Substitutions in a minibinder against a stress-response A/B barrel protein

The target is a stress-response A/B barrel domain-containing protein from Betaproteobacteria.

Target sequence: MFVHLVLIRLKTGITRADPRVPAWEAKFAALKHECAGIVRFECGWNVTDRPIAYDFGIDMAFATHADLVAYGPHPAHQEVVALLREIAEWVICDYEAPDA

Starting binder sequence: GYSERQRRLLERLARLKEEFKRLVEELPEGEPLPEELIDYMEAFGEAAYEAMKDPELKAEREGFWEEFKRIIYEFVERQERRRARQ

Predicted starting complex, target first:
Amino acid sequence: MFVHLVLIRLKTGITRADPRVPAWEAKFAALKHECAGIVRFECGWNVTDRPIAYDFGIDMAFATHADLVAYGPHPAHQEVVALLREIAEWVICDYEAPDA
Amino acid sequence: GYSERQRRLLERLARLKEEFKRLVEELPEGEPLPEELIDYMEAFGEAAYEAMKDPELKAEREGFWEEFKRIIYEFVERQERRRARQ
Repeated sequence: MFVHLVLIRLKTGITRADPRVPAWEAKFAALKHECAGIVRFECGWNVTDRPIAYDFGIDMAFATHADLVAYGPHPAHQEVVALLREIAEWVICDYEAPDA
Repeated sequence: GYSERQRRLLERLARLKEEFKRLVEELPEGEPLPEELIDYMEAFGEAAYEAMKDPELKAEREGFWEEFKRIIYEFVERQERRRARQ
């Protein structure tokens, strides 16, 4: 399977009280039902108070490499990216792992 | 008919799909996915998202996405088969 890890950090001055944050969360959650080949879809807000901690983590996995590659240009995903870019910065790690 | 704005958006989707297809077909055997191809995928996704905002374009946008997706799947499967033979 192909793992897609994302670490998200809200821009300076933006908190979860900003209405764009829950708007983004809703669109992101919908991707589970809109994109092909998702075999793991886990995420959550940071619960620690450490200077190196990011604010939100995404742990997705795809059944095939093609599913992962096609996820990038998927129109629903592009909407989610557009919303996220307004409120956050992020880093990605994509890697192949044994099937579950 | 479609308005001029709608026609330009559909023409952009068609051009991005055809350019992507051409670049994928021209990619030498064994080469990694170049950043240029990634840029085309992102540009197509952005254009498809803009078309998604217009209900009159739904059928056309879905058609272009299905074709673009098929090109991606065929390419990645071809690259995976080559890797498995090494």

All structures and binding effects are computed predictions, with no experimental measurements behind them.

The first candidate carries Arg61→Gln and Glu80→Arg in binder helix 3, where Arg61 grazes target Pro75 and Glu80 hydrogen-bonds to target His65. These substitutions are expected to leave affinity intact. Gln61 keeps the light contact, while Arg80 only brushes target Phe2, His65 and Glu96, suggesting that the hydrogen bond is dispensable. The starting design remains the parent sequence.

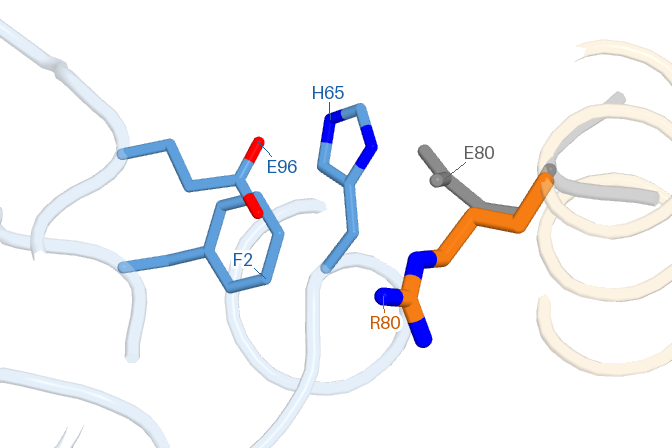
Glu80→Arg near target Phe2, His65 and Glu96, with the old side chain gray, the new one orange and target residues blue. Here and below, any dashes link polar atoms that lie close in one sampled model; only those that persist from model to model count as bonds in the text.

Next come Glu46→Arg and Tyr49→Arg in helix 2, with Trp65→Tyr in helix 3. Glu46 grazes target Gln78, Tyr49 rests on target Gln78 and Glu79, and Trp65 covers target Ala70, Pro73, His74 and Pro75. Incorporating these is not predicted to alter affinity, and none is kept. Tyr65 hydrogen-bonds to the target Ala70 backbone, but Arg49 loses target Gln78, so gains and losses may cancel.

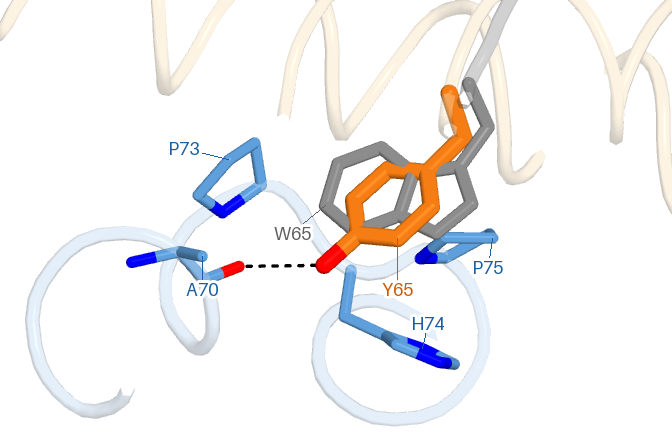
Trp65→Tyr with target Ala70, Pro73, His74 and Pro75.

Leu33→Met alters a loop residue without steady target contact, and Val76→Ile a helix 3 residue lying against target His65, Ala66 and Val69. In the model, this variant seems to bind about as strongly as the parent sequence, which stands. Met33 skims target Val69, and Ile76 keeps valine's partners, consistent with room for a slightly larger hydrophobic group.

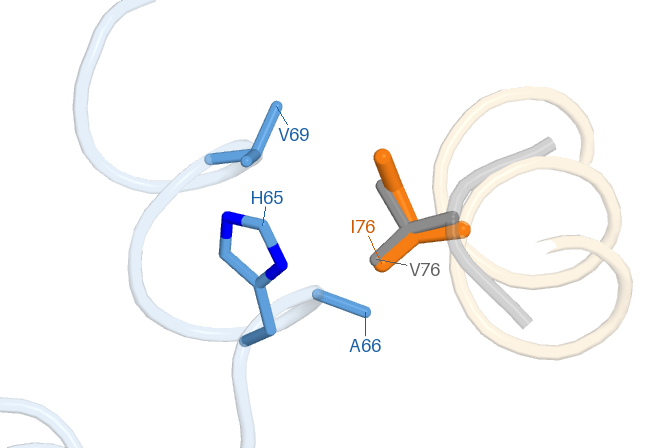
Val76→Ile with target His65, Ala66 and Val69.

Lys69→Leu and Arg83→Ala replace helix 3 residues that lightly touch target Ala70 and Glu96, respectively. Should both be made, recognition of the target is predicted to deteriorate, so neither is adopted. Leu69 still grazes the target and Ala83 loses contact. These small changes explain little, though removing positive charge near acidic target residues may contribute.

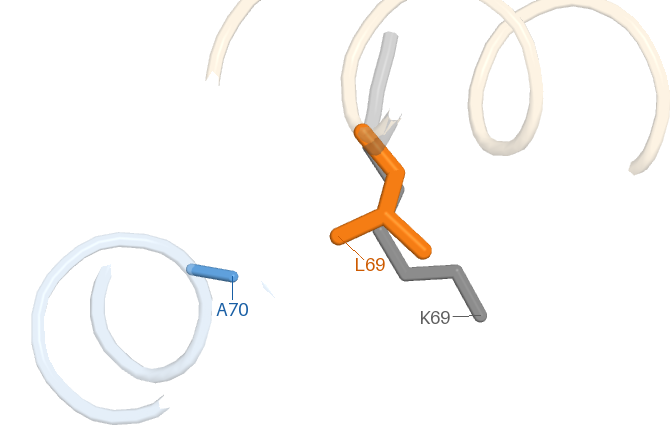
Lys69→Leu beside target Ala70.

Tyr49→Arg, Trp65→Tyr and Val76→Ile are then combined, at positions spanning the target surface from His65 to Glu79. Together they are expected to leave affinity intact, and the parent sequence stays. Arg49 extends to target Ala82 and Tyr65 again bonds to the target Ala70 backbone, but the added contacts bring no evident advantage.

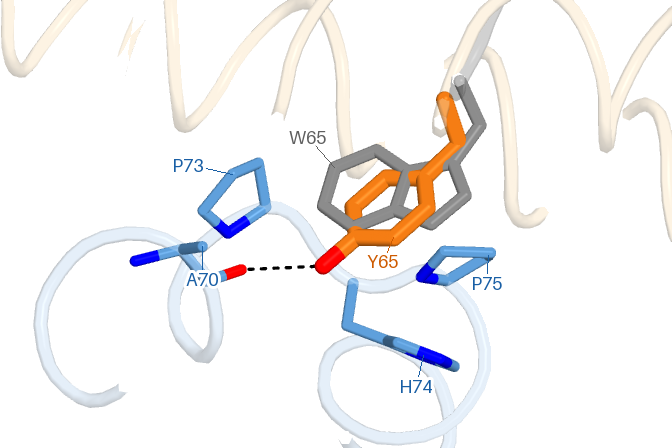
Trp65→Tyr with target Ala70, Pro73, His74 and Pro75.

Another candidate joins Glu46→Arg, Tyr49→Arg and Arg61→Gln, whose original residues meet target Gln78, Glu79 and Pro75. Incorporating them is predicted to boost affinity, and this becomes the parent sequence. Arg49 now forms a salt bridge with target Glu79, while Arg46 and Gln61 remain peripheral. Charge pairing is a plausible cause, but each substitution has appeared before without benefit, so the gain belongs to the combination.

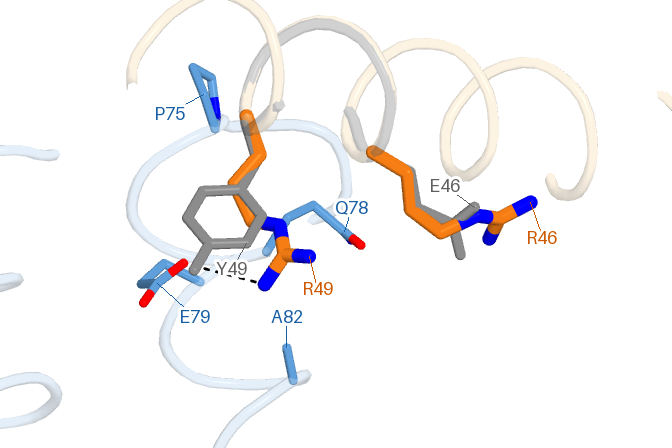
Tyr49→Arg and Glu46→Arg with target Pro75, Gln78, Glu79 and Ala82.

Glu50→Ala changes a helix 2 residue with no steady contact, and Trp65→Phe shrinks the ring covering target Ala70 and Pro73 through Pro75. This variant seems, by prediction, to bind more strongly than the parent sequence and replaces it. Phe65 retains the target's Pro73–Pro75 stretch, while binder Lys69 takes over at target Ala70. The smaller ring may fit better, or alanine may stabilize the helix.

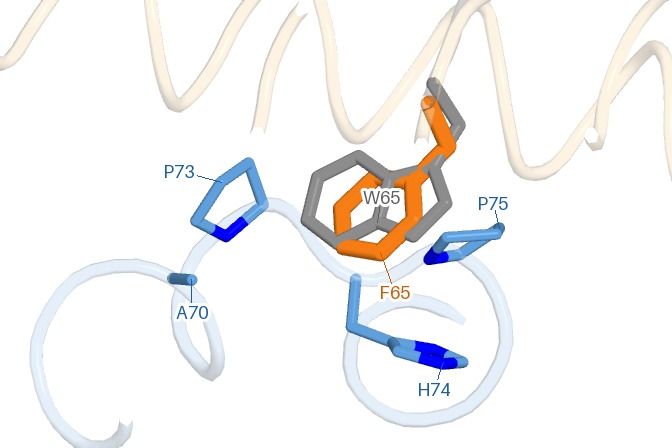
Trp65→Phe with target Ala70, Pro73, His74 and Pro75.

Glu42→Lys and Arg46→Glu reverse charges that skim target Gln78, and Tyr73→Arg replaces a helix 3 ring that contacts target Ala66 and hydrogen-bonds to target Asp67. Should these be made, predicted recognition deteriorates sharply, and they are dropped. No reliable bound arrangement emerges. Losing the ring may matter, though the charge reversals could also contribute.

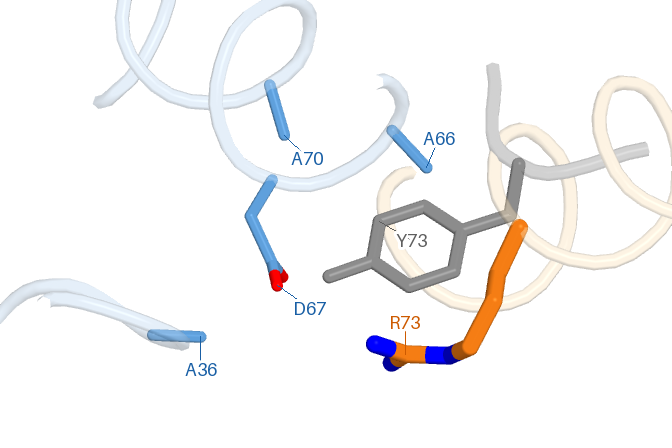
Tyr73→Arg with target Ala36, Ala66, Asp67 and Ala70.

Ile72→Leu and Tyr73→Trp alter helix 3 neighbors, the first seated on target Val69 and Ala70, the second on target Ala66 and Asp67. The pair is expected to lower affinity greatly and is discarded. The model cannot place the binder with confidence. Altered branching or a bulkier ring may disrupt the close fit against the target helix.

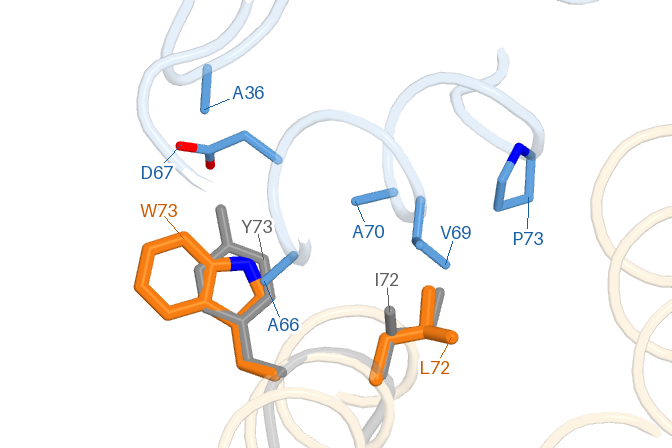
Tyr73→Trp and Ile72→Leu with target Ala36, Ala66, Asp67, Val69, Ala70 and Pro73.

Met52→Phe changes a helix 2 residue resting on target Pro75 and Ala76, and Phe65→Leu removes the ring over target Pro73 through Pro75. Incorporating both is predicted to reduce affinity severely, so the parent sequence stands. The binder's placement becomes uncertain. Leucine lacks a flat face to set against the prolines, and a rigid Phe52 may crowd the site.

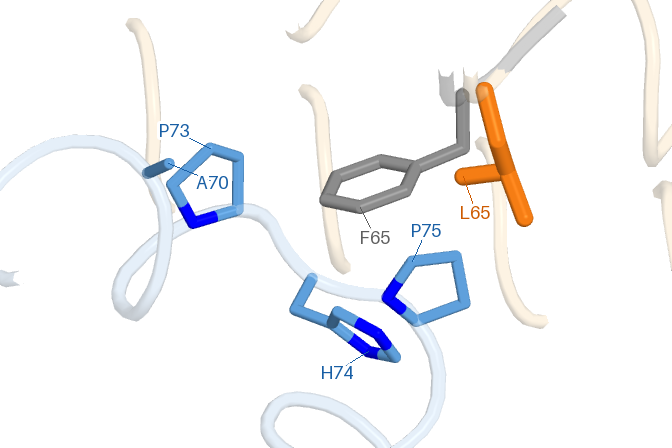
Phe65→Leu with target Ala70, Pro73, His74 and Pro75.

Gly45→Asp, Arg49→Gln and Val76→Asn follow. Gly45, in helix 2, lies close to target Pro73, Pro75 and Gln78; Arg49 pairs with target Glu79; Val76 contacts target His65, Ala66 and Val69. The modelled variant seems to bind far less strongly than the parent sequence and is set aside. No dependable complex results, perhaps because it loses a charge pair and puts polar groups into snug sites.

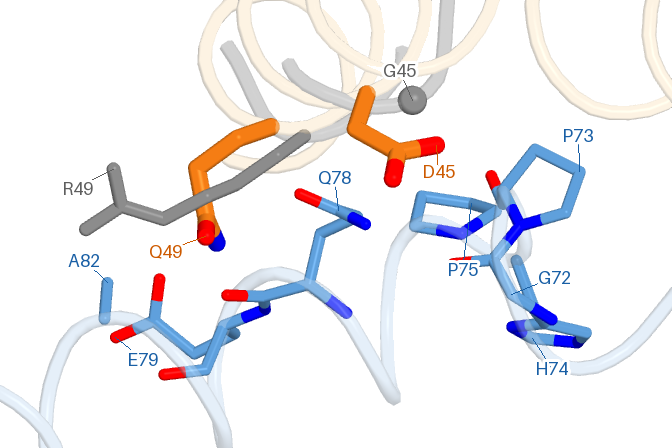
Arg49→Gln and Gly45→Asp overlaid on the parent pose, with target Gly72 through Pro75, Gln78, Glu79 and Ala82.

Gly45→Leu adds a side chain near the target prolines, Lys53→His replaces a helix 2 residue salt-bridged to target Glu79, and Arg83→Asn changes one grazing target Glu96. Should these be made, recognition is expected to deteriorate steeply, and none is retained. The binding mode is unresolved. Leucine may obstruct close approach, and mostly neutral histidine is a poor partner for glutamate.

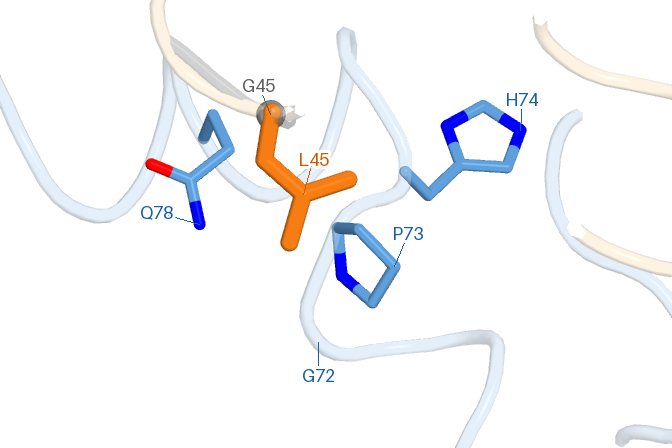
Gly45→Leu overlaid on the parent pose, with target Gly72, Pro73, His74 and Gln78.

Gly45→Val, Met52→Val and Ile72→Val affect residues facing target Pro73, Pro75 and Gln78; Pro75 and Ala76; and Val69 and Ala70, respectively. They are expected to lower affinity greatly and are not kept. Again no trustworthy complex appears. Valine plausibly adds unwanted bulk at position 45 while shortening the reach of the other two.

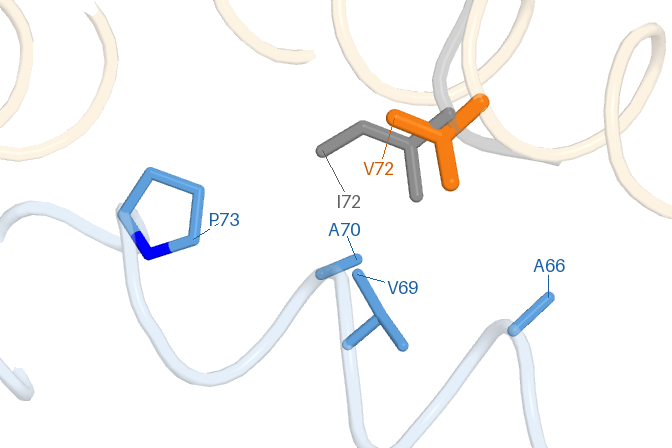
Ile72→Val overlaid on the parent pose, with target Ala66, Val69, Ala70 and Pro73.

Lys53→Pro and Glu80→Leu replace the binder's salt bridge from Lys53 to target Glu79 and its hydrogen bond to target His65. Incorporating them is predicted to reduce affinity sharply, and the parent sequence stays. Neither new residue holds a steady contact, and Arg49 also loses its salt bridge. Since Arg80 was tolerated, suspicion falls on proline distorting helix 2 and on the lost charge pairs.

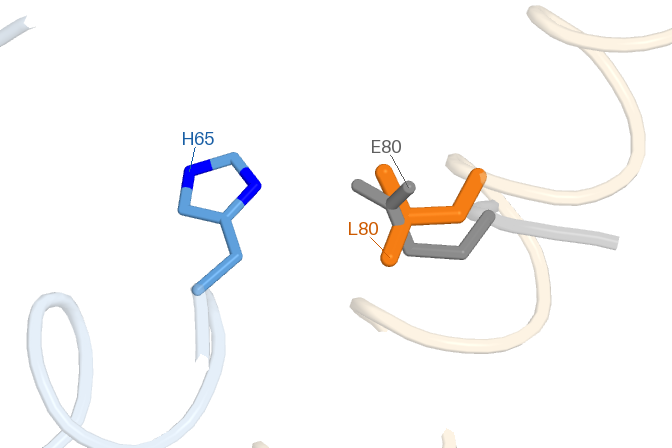
Glu80→Leu near target His65.

Ile38→Glu changes a helix 2 residue without steady contact, and Phe65→Tyr adds a hydroxyl to the ring over target Pro73 through Pro75. This variant seems, in the model, to bind more strongly and becomes the parent sequence. Tyr65 keeps the ring contacts and hydrogen-bonds to the target Ala70 backbone, although Val76 loses target Val69. The bond may help, but it gave no net gain in earlier candidates, and Glu38 could act indirectly.

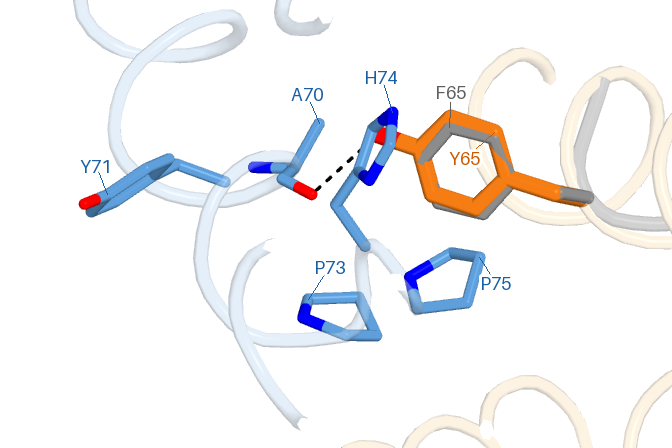
Phe65→Tyr with target Ala70, Tyr71, Pro73, His74 and Pro75.

Met41→Leu alters a helix 2 residue against target Val69 and Pro73, Tyr65→His changes the ring bonded to target Ala70, and Val76→Lys a residue against target His65 and Ala66. Should these be made, predicted recognition deteriorates drastically, so they are abandoned. The model finds no convincing arrangement. A smaller, more polar ring and a charge at a hydrophobic contact are both plausible causes.

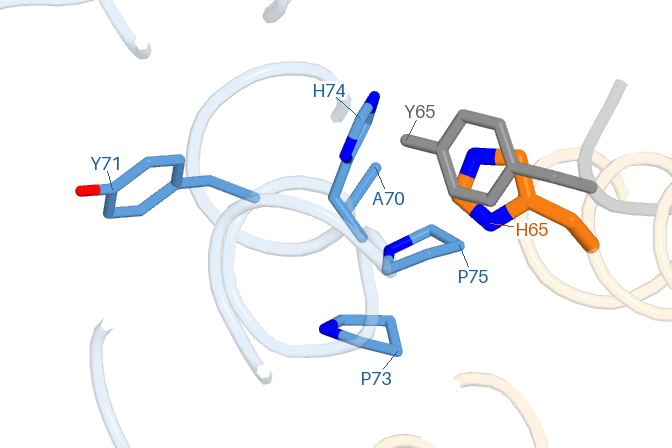
Tyr65→His with target Ala70, Tyr71, Pro73, His74 and Pro75.

Arg46→Gln, Met52→Tyr and Tyr65→Trp change residues that respectively graze target Gln78, rest on target Pro75 and Ala76, and bond to target Ala70 while covering Pro73 through Pro75. They are expected to lower affinity and are not adopted. Tyr52 gains a hydrogen bond to target Glu34, but Trp65 lacks the backbone bond and binder Lys69 loses target Ala70. These losses may outweigh the gain.

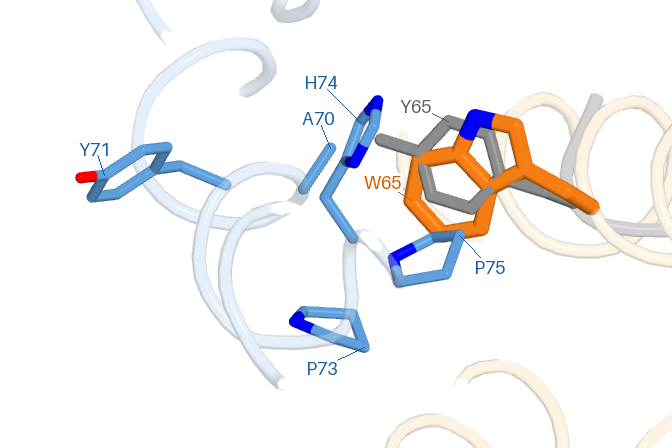
Tyr65→Trp with target Ala70, Tyr71, Pro73, His74 and Pro75.

Arg49→Tyr removes a side chain that spans target Gln78, Glu79 and Ala82 and forms a salt bridge, while Ile72→Phe enlarges the residue on target Val69 and Ala70. Incorporating both is predicted to reduce affinity severely, leaving the parent sequence in place. The complex is poorly defined. Tyr49 was accommodated in the starting design, so crowding by Phe72 is the likelier cause.

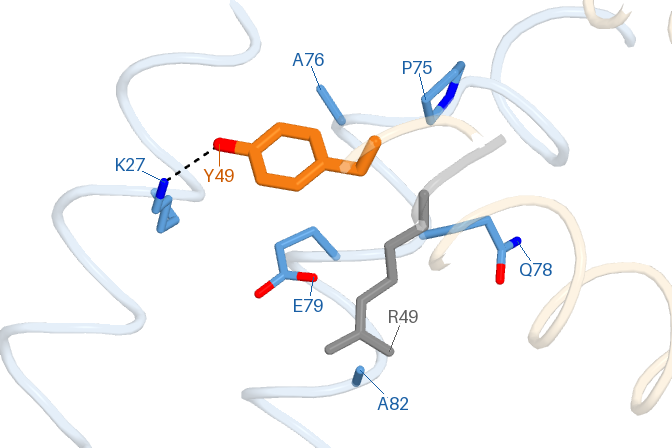
Arg49→Tyr with target Lys27, Pro75, Ala76, Gln78, Glu79 and Ala82.

Lys69→Arg changes the residue against target Ala70, and Tyr73→Phe removes the hydroxyl from the ring that meets target Ala66 and bonds to Asp67. The modelled variant seems to bind about as strongly as the parent sequence, which is retained. Phe73 rests on both target residues, and Arg69 forms a salt bridge with target Asp67 that may offset the lost hydrogen bond.

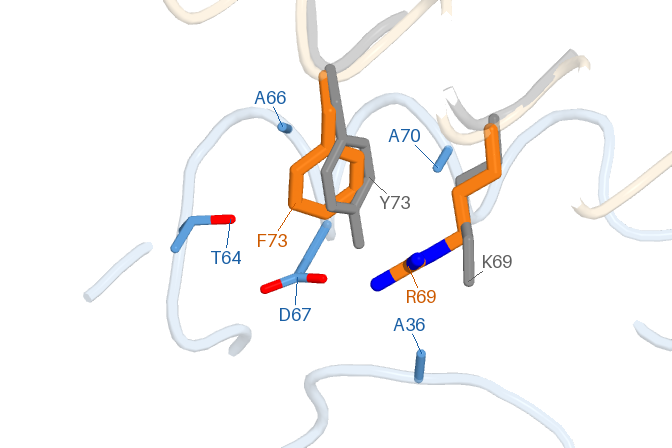
Tyr73→Phe and Lys69→Arg with target Ala36, Thr64, Ala66, Asp67 and Ala70.

The best design carries Ile38→Glu, Glu46→Arg, Tyr49→Arg, Glu50→Ala, Arg61→Gln and Trp65→Tyr. Its interface is confidently modelled, and its predicted binding is far better than that of the starting design.

Final binder sequence: GYSERQRRLLERLARLKEEFKRLVEELPEGEPLPEELEDYMEAFGRAARAAMKDPELKAEQEGFYEEFKRIIYEFVERQERRRARQ

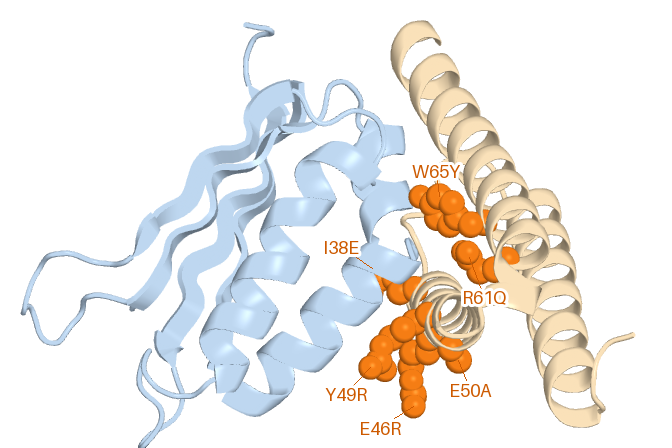
The final complex, with the target pale blue, the binder pale orange and side chains that differ from the start as orange spheres.

The predictions favor a close hydrophobic fit flanked by polar contacts, although substitutions made in groups leave individual contributions uncertain. Binder Met41, Ala48, Met52, Tyr65 and Phe68 surround the target's Pro73–Pro75 stretch. Position 65 suits an aromatic ring, best of all tyrosine bonded to the target Ala70 backbone. Along the target helix from His65 to Ala70, the preferred binder residues are isoleucine at 72, tyrosine or phenylalanine at 73, and valine or isoleucine at 76. Positive side chains suit the acidic edges, with binder Arg49 and Lys53 at target Glu79, and lysine or arginine at 69 near target Asp67. The predictions argue against any side chain at binder Gly45, proline within helix 2, reshaping Met52 or Ile72, leucine or histidine at 65, arginine or tryptophan at 73, and polar or charged residues at 76.